Side-chain changes in a minibinder against a NifU family protein

The target is a NifU family protein from Myxococcia, or possibly one domain of it.

Target sequence: MTAVSIPEGQGALRALVDTVLAPLVAKDGGILQWVRRVDGVVEVSLSGACLGCPAQRDTADAVLLPAMRAVDPSVTSVRVVPRFLP

Starting binder sequence: SAAELSIDEKLEVLAAVFAALLEQLKELADDNEEDREIVREKAEDFDRKVTEAIENAREEGDPANIDDLLDVIAEVVRLLKRFRRRKRARERA

Predicted complex (target, then binder):
């Protein structure tokens, strides 16, 4: 099996977030949740042991984006957003 | 429920994530001799642990090996964060 051949769009990507990336983030004390995808941008929320914007950006760029692109190369970026912002 | 990946799919993704993170760690440490030596030593240990976890999972199909792999990757992430903080502090000095 190859990482680039893992099939399907949004379902596989959401499964990655829920079953792999959220547990990984939890090892560092964070809570990662899927929010939505718009075109090539995947939006997630990241809370818990987050220490500020630079730490969230480092996690998104260093961990989340490469993992998502391994499942779905059409993902171009990951954005950390609030889940429900007033 | 339908949100779960196969063990093989998880292993392939995590191996790719590990390789990418390790490259970032090496690049981050490249301008500091002390950090370069730390990374060289840790990278060998990380590679061995990741290789063992993947081989065991393929042979046994054991979900416990995915947790071991997550632990190694989390340690790499923590080291990355530490080195980034150290680099920012050097740039402000």

All structures and binding effects described here are computed, not measured.

For the Q24A+L70M variant of the first round, binding to the target probably improves. On binder helix 3, L70 touches target L24, whereas the longer, flexible methionine also reaches V20 and P23. On helix 1, position 24 trades target A62 for P66. Elsewhere, binder R84 gains a salt bridge to target D61, and binder D67 loses one to target K27. Broader hydrophobic coverage may explain the gain, although neither mutation is tested alone. This variant becomes the template, the design to which further mutations are applied.

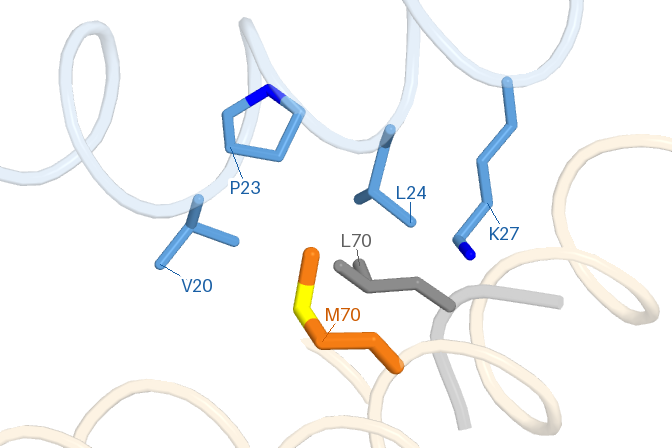
L70M beside target V20, P23, L24 and K27, with the old side chain gray, the new one orange and target residues blue. Dashes in these pictures mark polar contacts in a single prediction; the text counts only contacts that most of the models share.

The binder carrying E9A+L21I is predicted to underperform the template. Alanine gives up the contact of E9 with target P7, and the β-branched isoleucine meets target A62 where leucine lay against V63 and P66. The binder shifts, taking its V77 and L80 off target V63. Poorer packing there is a plausible cause, and neither mutation is kept.

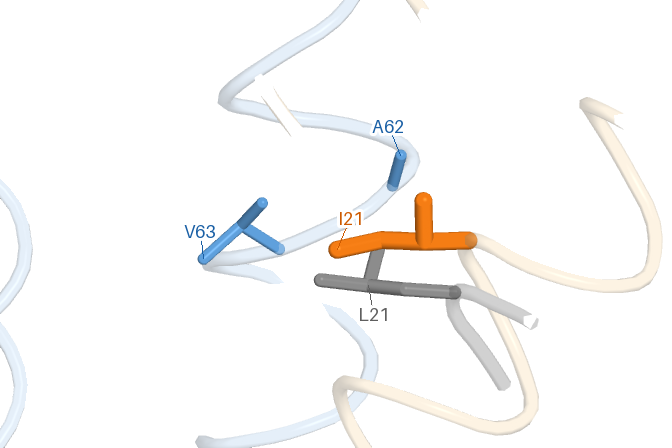
L21I near target A62 and V63, with the old binder overlaid on the new pose.

When L14F+L80Y is introduced into the template, predicted binding declines sharply. In the template, L14 rests on target V20, and L80 on target A62 and V63. The variant cannot be placed reliably, so its contacts are unknown, though either aromatic ring may be too bulky for its site. Both leucines stay.

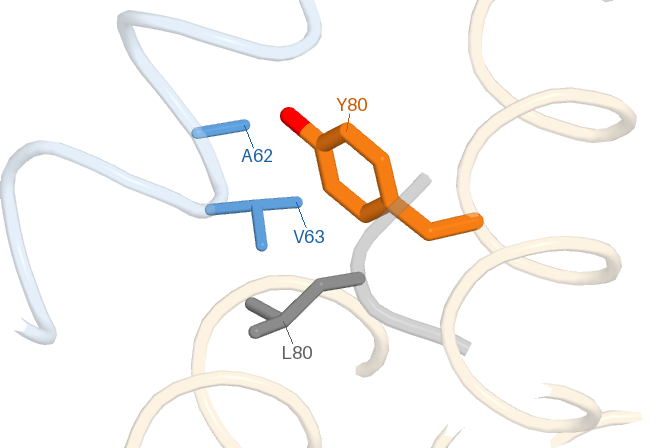
L80Y with target A62 and V63.

The next mutation, D67S, greatly lowers predicted affinity. Binder D67 has no stable target contact in the template, while serine forms a hydrogen bond to target K27. Removing a negative charge near that lysine could matter, but the contacts do not explain so large a loss. The template keeps D67.

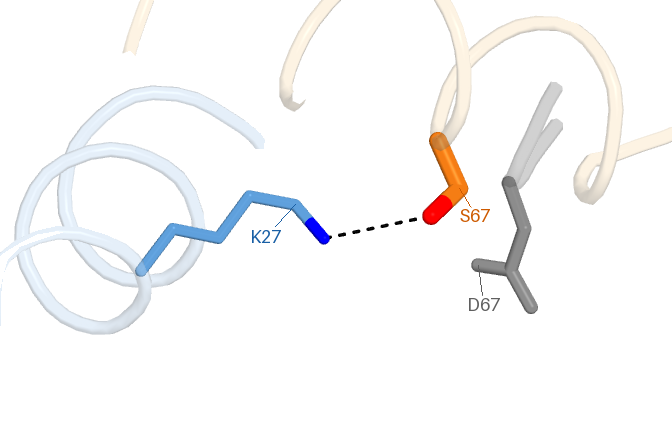
D67S with target K27.

For the K81W+R85Y variant, binding probably deteriorates. Binder K81 forms a salt bridge with target D28 and touches V63. Tryptophan spreads over target D28, C50, L51, G52, T59 and V63 and hydrogen bonds to T59, but cannot pair with a charge. Tyrosine loses the marginal contact of R85 with target D58. Removing positive charges beside these aspartates may cost more than the added packing returns, and the pair is dropped.

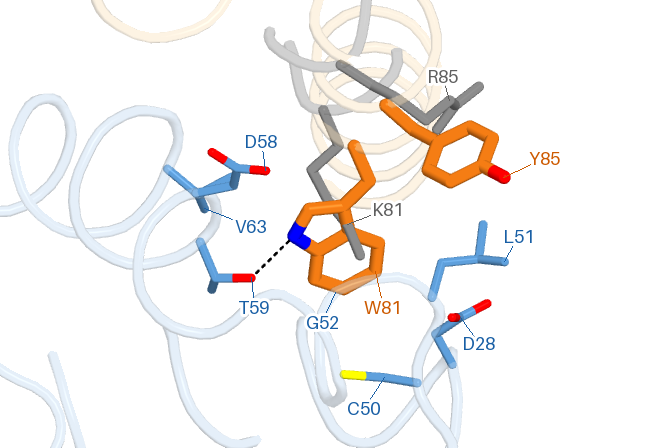
K81W+R85Y among target D28, C50, L51, G52, D58, T59 and V63.

With L80F+R88T, the binder is expected to fall far short of the template. Phenylalanine lies against target D58 and A62 instead of A62 and V63, and threonine forfeits the salt bridge from R88 to target D58. The binder also moves, separating its L21, M70 and V77 from target P66, L24 and V63, respectively. Either the ring or the lost charge could be responsible. The template is unchanged.

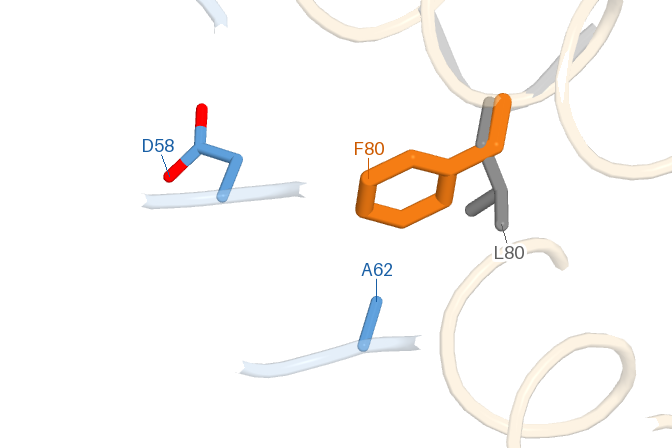
L80F near target D58 and A62, with the old binder overlaid on the new pose.

When V77F+R85N is introduced, modelled binding declines. Phenylalanine keeps the contact of V77 with target V63 and extends to D28 and T59, while asparagine loses the light touch of R85 on target D58. Binder R78 no longer pairs with target D28, and binder L21 and M70 leave target P66 and L24. The ring may gain its contacts at the expense of others. Both mutations are discarded.

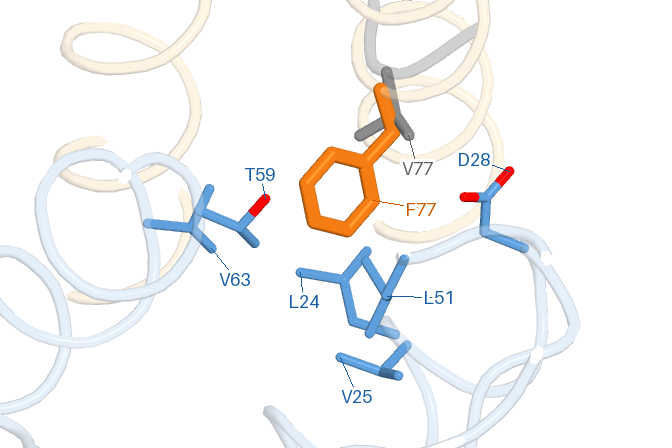
V77F near target L24, D28, T59 and V63, with the old binder overlaid on the new pose.

The effect of E9H+V17A is a large drop in computed affinity. In the template, E9 lies against target P7 and V17 against target A67. No dependable arrangement emerges for the variant, so a cavity left by the smaller alanine is only a conjecture, and the histidine may matter as much. Neither is retained.

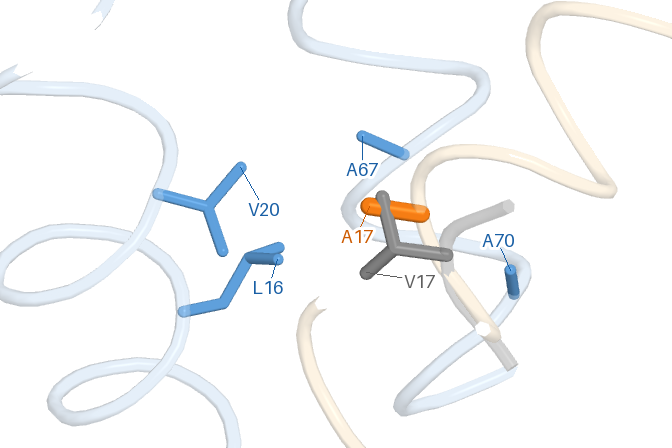
V17A with target L16, V20, A67 and A70.

For the L5F variant, binding probably improves. L5, in the loop before binder helix 1, only grazes target A15 and T19, whereas phenylalanine settles against target P7, A15 and L16. The larger ring appears to cover a nonpolar patch that leucine scarcely reaches. As the only mutation in this round, L5F accounts for the gain, and it joins Q24A+L70M in the template.

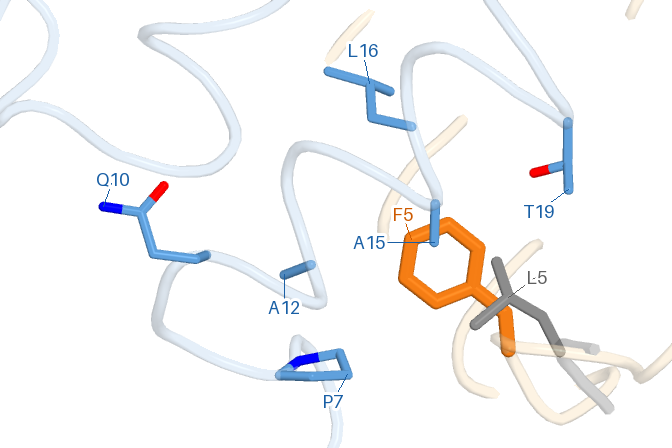
L5F among target P7, Q10, A12, A15, L16 and T19.

The binder carrying A16I+R88L is predicted to bind less well than this new template. Isoleucine turns the marginal contact of binder A16 with target A70 into a fuller one, but leucine merely brushes target D58, where R88 formed a salt bridge. Binder E12 also leaves target S5. The lost charge pair may outweigh the new packing, and the mutations are set aside.

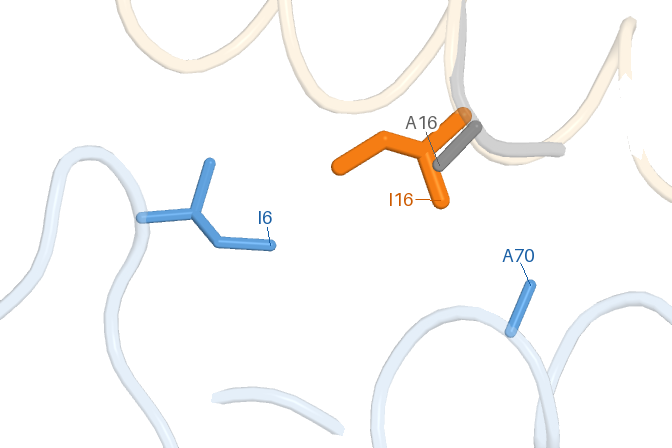
A16I with target I6 and A70.

When F5G+L21S is introduced, predicted binding falls steeply. Glycine removes the ring that covered target P7, A15 and L16. The small, polar serine only skims target A62 and V63, where leucine sat firmly on V63 and P66. The binder shifts and also loses contacts with target S5 and I6. Lost hydrophobic packing at both positions is a likely cause, and the template stands.

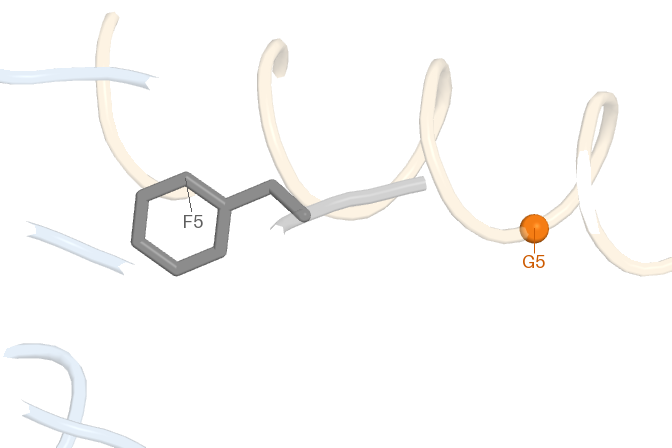
F5G with the old binder overlaid on the new pose and no target residue near enough to draw.

In the next round, A3H leaves predicted affinity about the same. Binder A3, in the opening loop, has no lasting contact with the target. Histidine reaches target G11, while binder E12 loses target S5. The new contact seems to offer no net benefit, so the template keeps alanine.

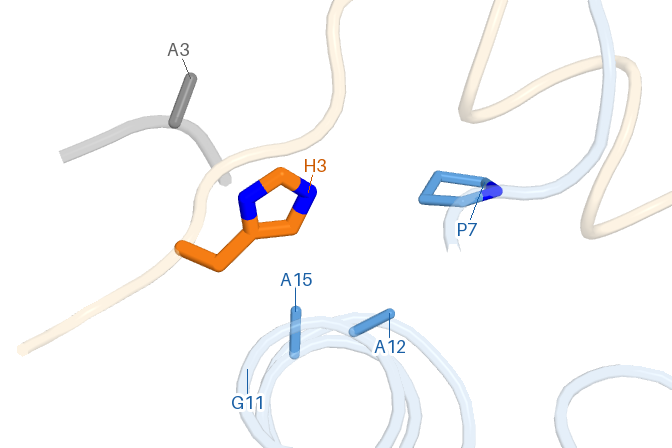
A3H near target P7, G11, A12 and A15, with the old binder overlaid on the new pose.

For the V17I+R82L variant, binding probably deteriorates severely. Isoleucine touches target A67 just as valine does, and binder position 82 has no stable target contact before or after. Elsewhere, binder E9, E12 and L80 lose target P7, S5 and V63, while other contacts form, including a salt bridge from binder D67 to target K27. The extra methyl group might disturb how helix 1 sits, but the contacts give no clear explanation. Neither mutation is adopted.

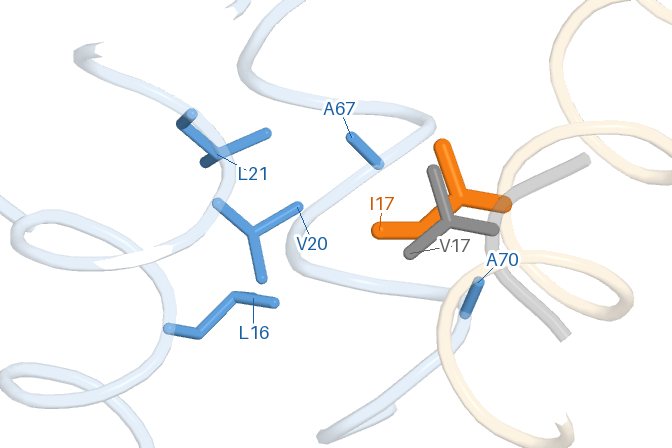
V17I with target L16, V20, L21, A67 and A70.

With E9R+A16S, the binder is expected to underperform the template by a wide margin. Arginine reverses the charge of E9 and loses its contacts with target S5 and P7, and binder F5 and E12 also lose their hold on that loop. Serine, like alanine, hardly meets target A70. This suggests position 9 as the cause, although serine could also weaken the helix. The template is retained.

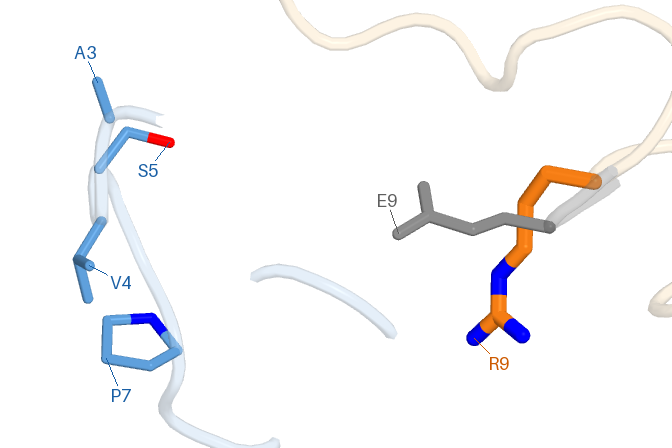
E9R with target A3, V4, S5 and P7.

When K81R is introduced, computed binding holds roughly steady. Arginine preserves the salt bridge to target D28 and leans on target V63, while binder V13 and V17 lose target I6 and A67. Together with the earlier tryptophan variant, this suggests that charge matters more than added bulk at position 81. Lysine remains in the template.

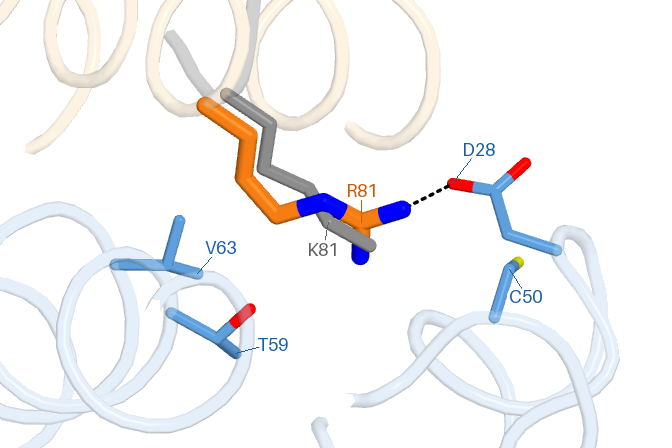
K81R with target D28, C50, T59 and V63.

The pair E4Q+K10R leaves modelled affinity essentially unchanged. Glutamine loses the contact of E4 with target A15. Arginine hydrogen bonds to the backbone of target T19, where K10 only grazed T19 and V20, and binder F5 slips off target P7. The gains and losses may cancel, and neither mutation is carried forward.

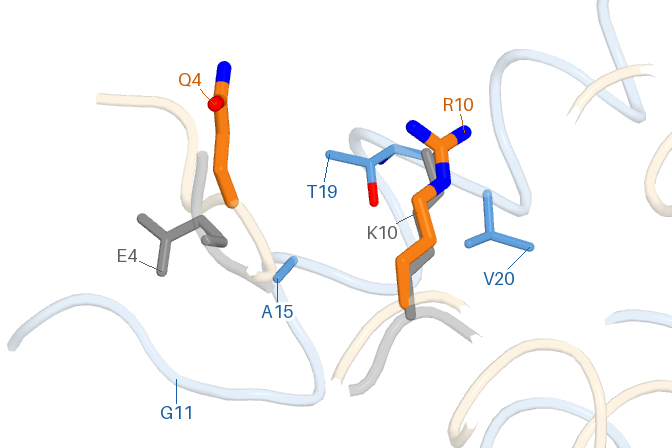
E4Q+K10R with target G11, A15, T19 and V20.

The best design overall carries L5F+Q24A+L70M. It is predicted to bind far better than the starting design, with a confidently modelled interface.

Final binder sequence: SAAEFSIDEKLEVLAAVFAALLEALKELADDNEEDREIVREKAEDFDRKVTEAIENAREEGDPANIDDLMDVIAEVVRLLKRFRRRKRARERA

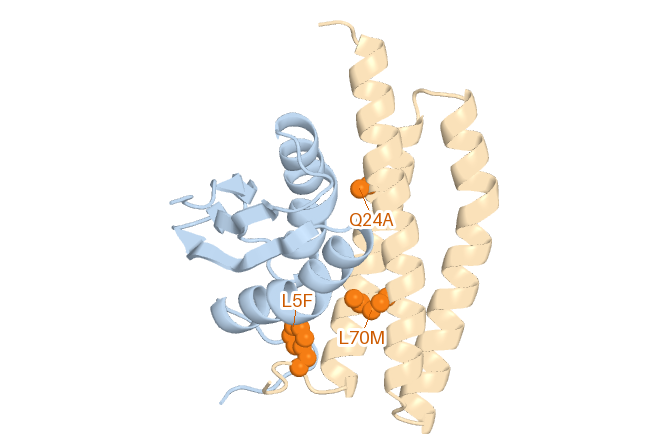
The final complex, with the target pale blue, the binder pale orange and the side chains changed by L5F+Q24A+L70M as orange spheres.

Against this target, the predictions favor a closely fitted hydrophobic face bordered by complementary charges. Binder position 5 suits an aromatic ring over target P7, A15 and L16. Methionine at 70, introduced together with alanine at 24, spans target V20, P23 and L24. Aliphatic side chains complete the face, with binder V13, L14, V17 and I73 on target I6, V20, A67 and L24, respectively, and binder L21, V77 and L80 around target V63. At the margins, binder R78 and K81 pair with target D28, binder R84 and R88 with target D58, and binder D71 with target K27. Arginine serves about as well at 81. The predictions also favor keeping binder E9 beside target S5 and P7, and binder D67 despite its lack of a stable contact.

They disfavor aromatic rings at binder positions 14, 77 and 80, resizing or reshaping V17 and L21, and removing the positive charge at 81 or 88, although each of these cautions rests on paired mutations. Added contact is no assurance of stronger predicted binding, particularly when it displaces a salt bridge or existing packing.